Nanobody mutations against a Flammeovirgaceae FKBP-type isomerase

A leucine on a helix of the target stands out at this site, with framework and CDR3 side chains of the starting nanobody gathered around it. The target is an FKBP-type peptidyl-prolyl cis-trans isomerase from Flammeovirgaceae, possibly one domain of a larger protein. All structures and binding outcomes here come from computation, not from experiment.

Target sequence: MIRYKLFNIFIMLLTVLSISSCDDDSGFDAIVQSERDDDKIRTHLQFDLELKEGIDYQRTESGIYYQTLKKGEGDTFANDNDSLLVNYTGWVLYENNIFDSSILRDSPLQVVLPFGIPTVSENIEEETNDDGDVISTDTTYTVSYSSVIEGWTEALSLMQEGDSMRFYIPSGLGYGTQGNGSSIPANATLVFDMKLEELYAR

Starting nanobody sequence: QVQLVESGGGLVQAGGSLRLSCAASGSTLGDYAIGWYRQAPGKQRDFLAVIFNGGSTDYADSVKGRFTISRDNAKNTAYLQMNSLKVEDTAVYYCAAAPAYYGSEPYWGQGTQVTVSS

Residues are numbered sequentially along each chain, not by an antibody scheme. The leucine is the target's Leu104, and the binder's Tyr37, Phe47, Val50 and Ala98 surround it. Nearby, the binder's Arg45 and Asp58 form salt bridges with the target's Asp106 and Arg105, while CDR2 lies along target residues Asn97 to Ser101. Every mutation is in the binder, and each mutant is made from and compared with the baseline, the best design up to that point.

The first mutant combines Asp31 to Asn in CDR1 with Phe52 to Glu and Ser56 to Asp in CDR2, and it is predicted to be very harmful. The model cannot place it on the target with confidence. In the baseline, Phe52 lies against the target's Ile98, Phe99, Asp100 and Ser101, while the other two positions only graze the surface. Replacing that ring with a negative charge near Asp100 is a plausible cause, but the three effects cannot be separated.

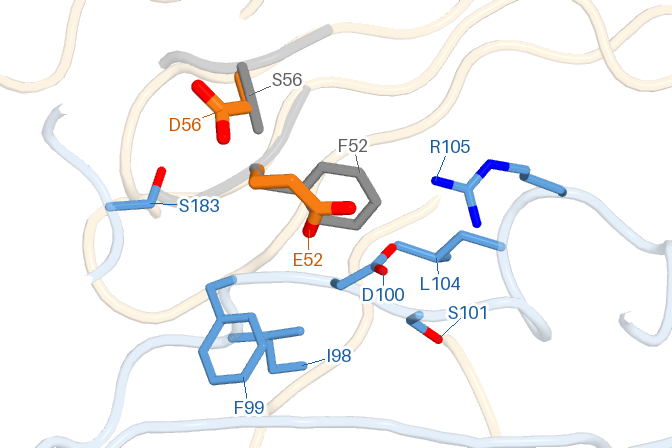
Phe52 to Glu and Ser56 to Asp, laid onto the baseline pose near target Ile98 to Ser101 and Ser183, with old side chains gray, new ones orange and target residues blue. Only one of the repeated predictions is pictured each time, with dashes for its possible hydrogen bonds; the text follows the consensus of the predictions, so the two can differ.

Ser56 to Asn, in CDR2, is predicted to be helpful. The serine only brushes the target's Phe99 and Ser183, whereas the asparagine hydrogen-bonds to the Phe99 backbone and to Ser183. The longer, neutral amide seems to reach partners that the hydroxyl cannot. The binder's Ala100 also gains contact with target Ile98, and Asn56 joins the baseline.

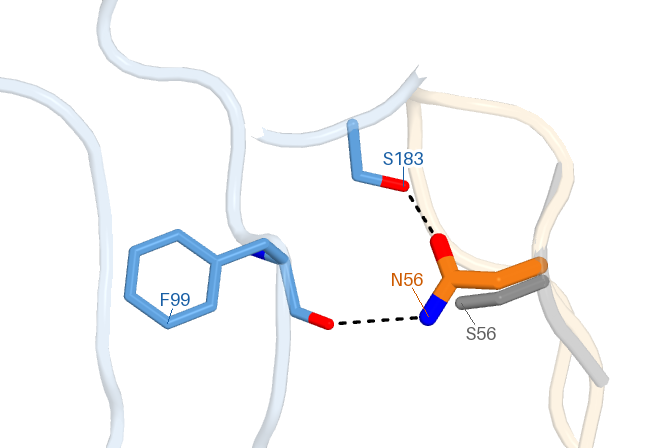
Ser56 to Asn, with target Phe99 and Ser183.

Lengthening another CDR2 residue, Asn53 to Gln, is predicted to be harmless, with no clear gain. Asn53 rests against the target's Asn97 and makes a main-chain hydrogen bond with Ile98. Glutamine touches both and still bonds to the Ile98 backbone, so it appears to do much the same job. The baseline keeps Asn53.

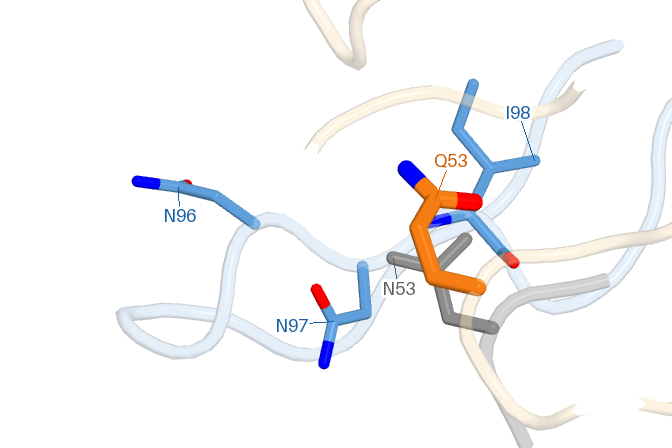
Asn53 to Gln, with target Asn96, Asn97 and Ile98.

For Phe52 to Val, the predicted effect is very harmful. Of the target stretch from Ile98 to Ser101 that the ring covers, valine reaches only Phe99. It is hydrophobic too, but probably too short to fill the space.

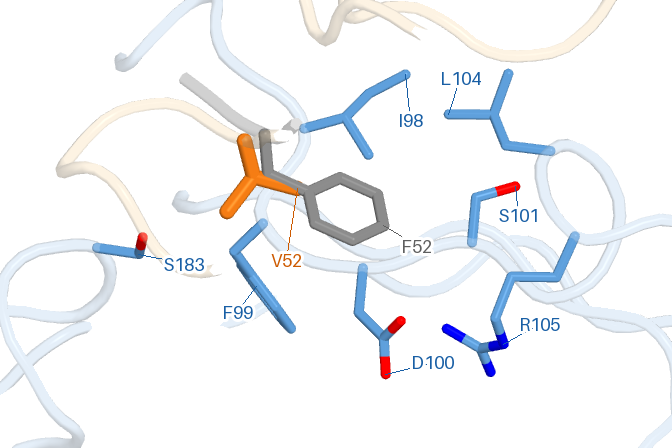
Phe52 to Val, with target Ile98 to Ser101, Leu104 and Arg105.

Phe52 to Met is predicted to be harmful. Methionine reaches the same target residues as phenylalanine, although the binder's Gly54 loses a backbone hydrogen bond to target Ser182. Length alone seems insufficient: a flat, rigid ring may fit this surface and steady CDR2 better than a flexible chain. Phe52 stays.

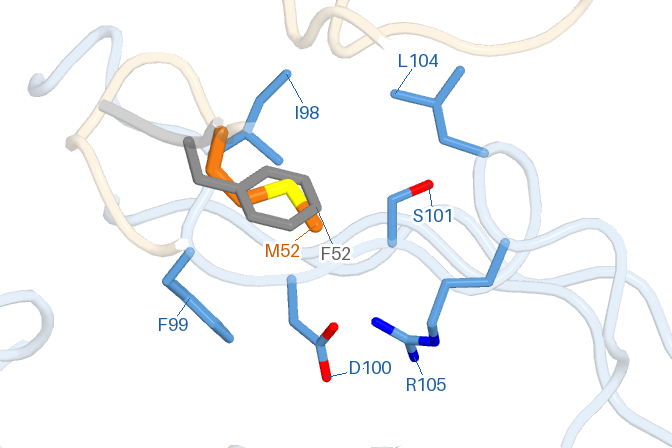
Phe52 to Met, with target Ile98 to Ser101, Leu104 and Arg105.

The mutation Asn53 to Lys is predicted to be strongly harmful. Lysine still touches the target's Asn97, but it bonds to the backbone of Asn96 in place of Ile98. Elsewhere, the binder's Phe52 and Asp58 lose their packing against target Ser101 and Arg105. Since both asparagine and glutamine keep a bond to the Ile98 backbone, that link may help hold CDR2 in register.

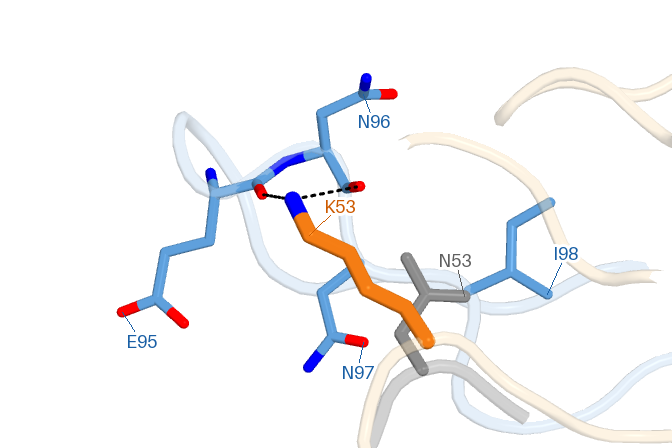
Asn53 to Lys, with target Glu95 to Ile98.

In CDR3, Pro99 to Asp is predicted to be very helpful. The residue's own contacts do not explain this, as both side chains merely skim the target's Ile98. The gains lie elsewhere: the binder's Tyr101 now hydrogen-bonds to target His44 and, through its backbone, to Arg166, and Phe52 reaches target Arg105, though Ala100 loses Ile98. Proline restricts the backbone, so removing it may let the loop settle into a better position. Asp99 enters the baseline.

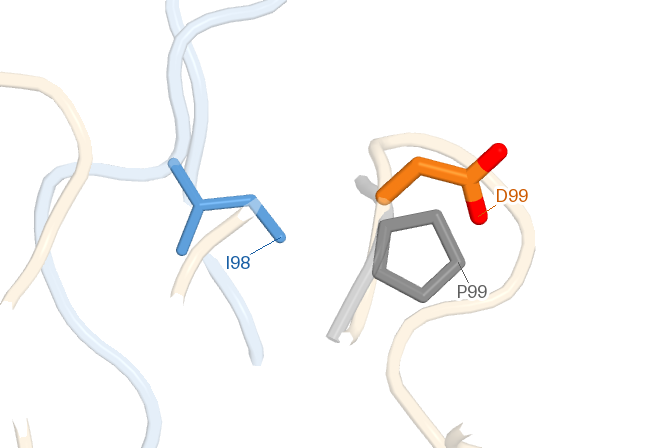
Pro99 to Asp, with target Ile98.

Removing a hydroxyl in CDR3, Tyr101 to Phe, is predicted to be harmful. Besides its hydrogen bonds to His44 and Arg166, the tyrosine sits against the target's Trp91 and Arg166. Phenylalanine is left in faint contact with Asn96 and Arg166. The hydroxyl probably tethers the ring, so the packing goes when it goes.

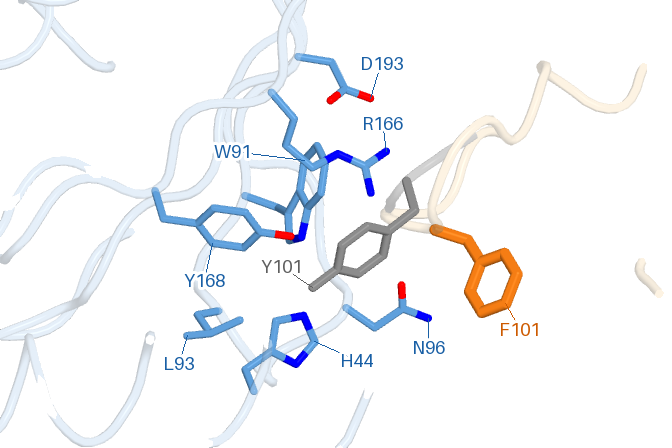
Tyr101 to Phe, with target His44, Trp91, Asn96, Arg166 and their neighbors.

A mutant carrying Gly54 to Val in CDR2, with Ala100 to Gly and Ser104 to Glu in CDR3, is predicted to be very harmful. Val54 meets the target's Asn97 and Ser183, but Gly100 gives up the alanine's packing against Trp91 and Asn96, and Glu104 finds no lasting partner where serine grazed Ile103. The binder shifts on the target. Its Asn53 and Tyr102 gain bonds to target Asn96 and Asp193, while Asn56 loses Ser183, Tyr101 loses His44 and Phe52 loses Arg105. Added bulk, a looser loop or the new charge could each contribute.

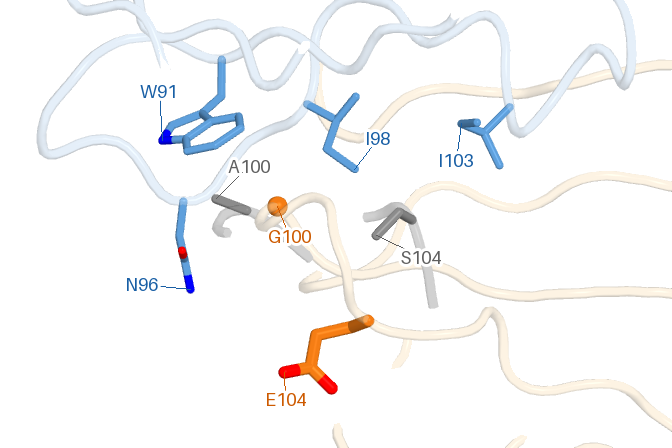
Ala100 to Gly and Ser104 to Glu, with target Trp91, Asn96, Ile98 and Ile103.

Pro106 to Val, late in CDR3, is predicted to be harmful. Direct contact is slight either way, with the target's Leu104 before and Ile103 after. However, the binder's Tyr101 comes away from target His44 and Trp91, and Phe52 from Arg105. With this loop sequence, the proline may help position Tyr101 from a distance.

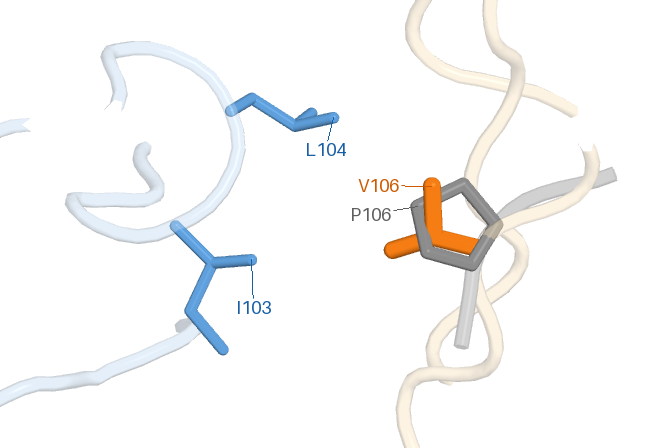
Pro106 to Val, with target Ile103 and Leu104.

The prediction for Gly54 to Ala is that it is harmless. Glycine lightly touches the target's Ser182 and Ser183, and the added methyl group settles against Ser183. In exchange, the binder's Asn56 loses its bond to that serine and Phe52 loses Arg105. Gain and loss appear to cancel, and the baseline keeps Gly54.

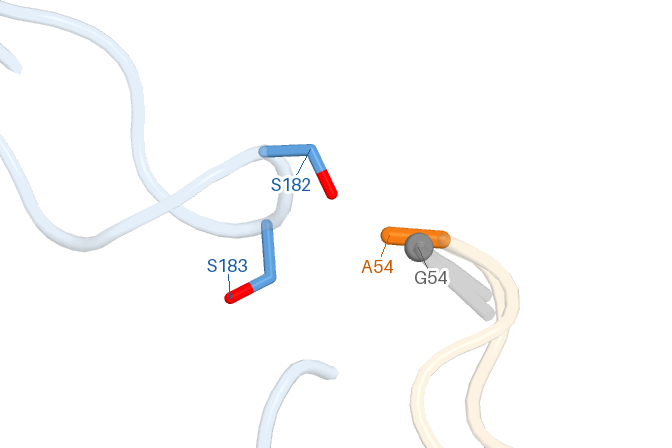
Gly54 to Ala, with target Ser182 and Ser183.

In CDR1, Ala33 to Met is predicted to be severely harmful. Alanine fits against the target's Ile98, whereas methionine extends to Ser101, Ile103 and Leu104, and the binder moves. Its Gly54 gains a main-chain bond with target Ile98, but Asn53 loses Asn97, and Ala100 loses Trp91 and Asn96. The larger side chain touches more of the target yet seems to wedge neighboring contacts apart.

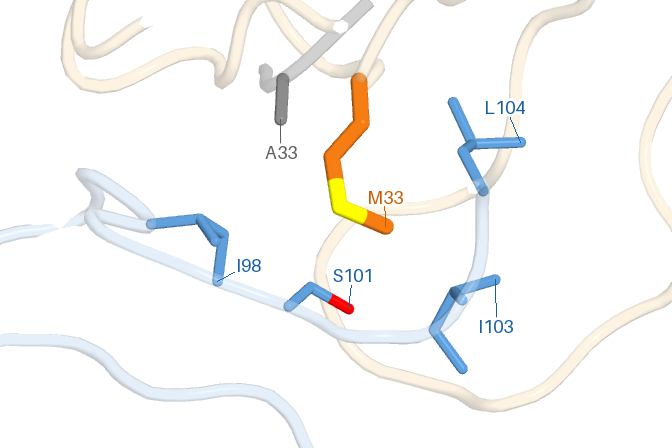
Ala33 to Met, with target Ile98, Ser101, Ile103 and Leu104.

Tyr101 to His is predicted to be harmful. Histidine keeps none of the tyrosine's contacts with the target's His44, Trp91 and Arg166, and the binder's Phe52 loses Arg105. Although it can hydrogen-bond, it is shorter. Together with the phenylalanine result, this suggests that the position needs both the tyrosine's reach and its polar tip.

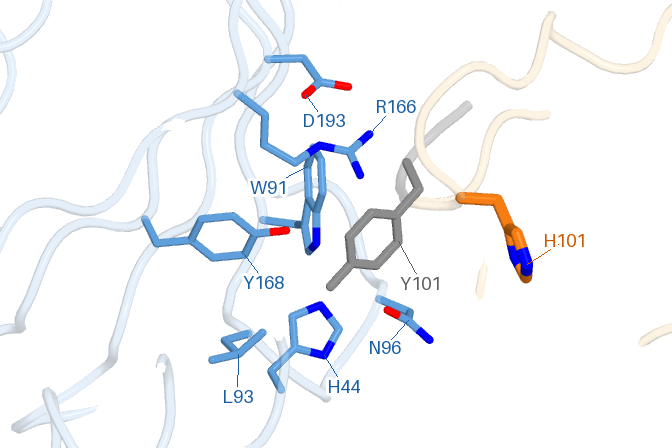
Tyr101 to His, with target His44, Trp91, Arg166 and their neighbors.

Three CDR3 mutations together, Ala98 to Val, Asp99 to Leu and Pro106 to Val, are predicted to be harmless overall. Val98 contacts the target's Leu104 as alanine does, Leu99 stays at the fringe of Ile98, and Val106 just brushes Ile103. Because Pro106 to Val is unfavorable alone, the other two may compensate, though the contacts do not show how. The result also suggests that position 99 need not be charged. The baseline is unchanged.

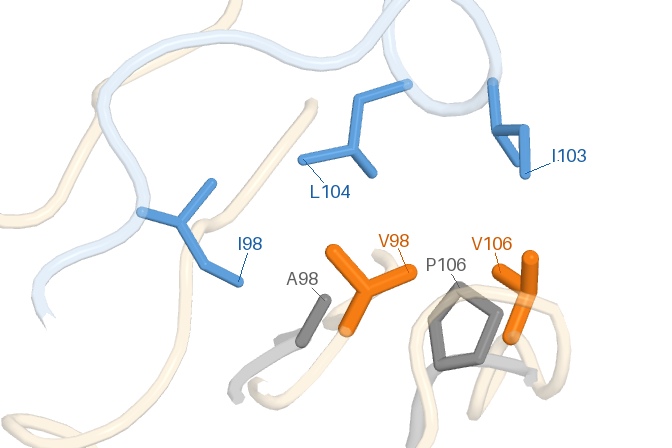
Ala98 to Val and Pro106 to Val, with target Ile98, Ile103 and Leu104.

Combining Ala98 to Val and Asp99 to Leu with Ser104 to Leu is predicted to be helpful. Val98 now touches the target's Thr89 as well as its Leu104, while Leu99 remains peripheral. The binder's new Leu104 lies against target Ile103, Asp193, Met194 and Lys195, where serine only grazed Ile103. The binder's Gly103 gains backbone hydrogen bonds to target Thr89 and Asp193, and Asn53 adds packing against Ile98. A larger nonpolar residue at 104 plausibly seats CDR3 on the target's strands, but no mutant tests it alone. All three mutations are carried forward.

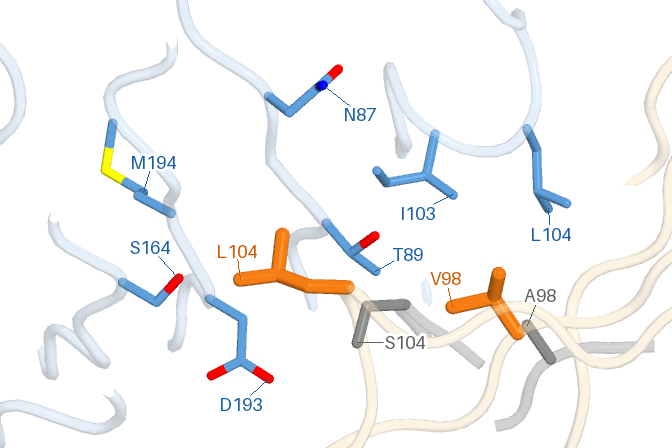
Ser104 to Leu and Ala98 to Val, with target Thr89, Ile103, Leu104, Asp193 and Met194.

Asp58 to Phe, in CDR2, is predicted to be harmless. The salt bridge with the target's Arg105 disappears, as does the one between the binder's Arg45 and target Asp106, but the ring keeps contact with Arg105. Aromatic rings often lie favorably against arginine, which may offset the loss. The baseline keeps Asp58.

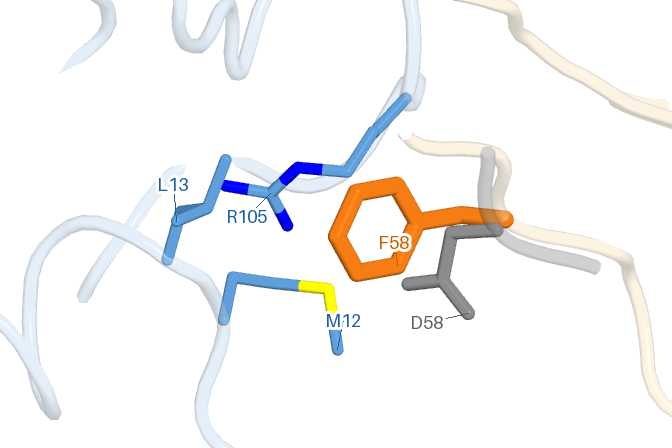
Asp58 to Phe, with target Arg105, Met12 and Leu13.

The best design overall carries Ser56 to Asn, Ala98 to Val, Pro99 to Leu (by way of Asp) and Ser104 to Leu. It is predicted to bind far better than the starting nanobody, and its interface is modelled with confidence.

Final nanobody sequence: QVQLVESGGGLVQAGGSLRLSCAASGSTLGDYAIGWYRQAPGKQRDFLAVIFNGGNTDYADSVKGRFTISRDNAKNTAYLQMNSLKVEDTAVYYCAAVLAYYGLEPYWGQGTQVTVSS

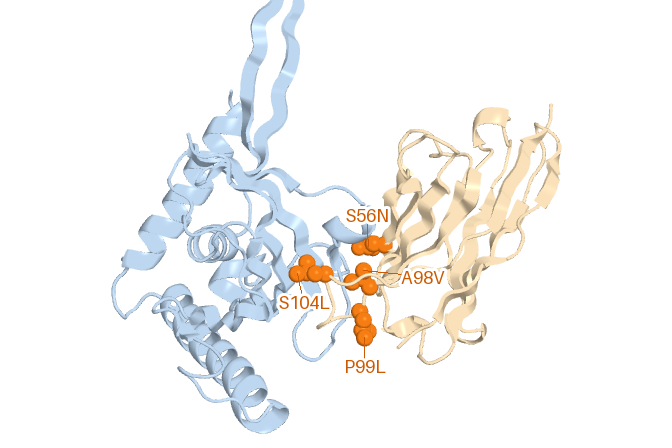
The final complex, with the target pale blue, the binder pale orange and the side chains that differ from the start as orange spheres.

The predictions favor a binder that encloses the target's Leu104 with Tyr37, Phe47, Val50 and a small nonpolar residue at 98, although the three framework residues are never varied here. In CDR2, they favor phenylalanine at 52 over target Ile98 to Ser101, an amide at 53 bonding to the Ile98 backbone, and asparagine at 56 reaching Ser183. Glycine or alanine suits position 54, and either aspartate or phenylalanine at 58 can partner target Arg105.

In CDR3, the predictions favor replacing the proline at 99 and keeping tyrosine at 101 for the target's His44, Trp91 and Arg166. On less direct evidence, they also favor alanine at 100 and leucine at 104, the latter against target Ile103 and Asp193 to Lys195. They argue against a bulky residue such as methionine at 33, lysine at 53, giving up the ring at 52, phenylalanine or histidine at 101, and replacing Pro106 with valine on its own.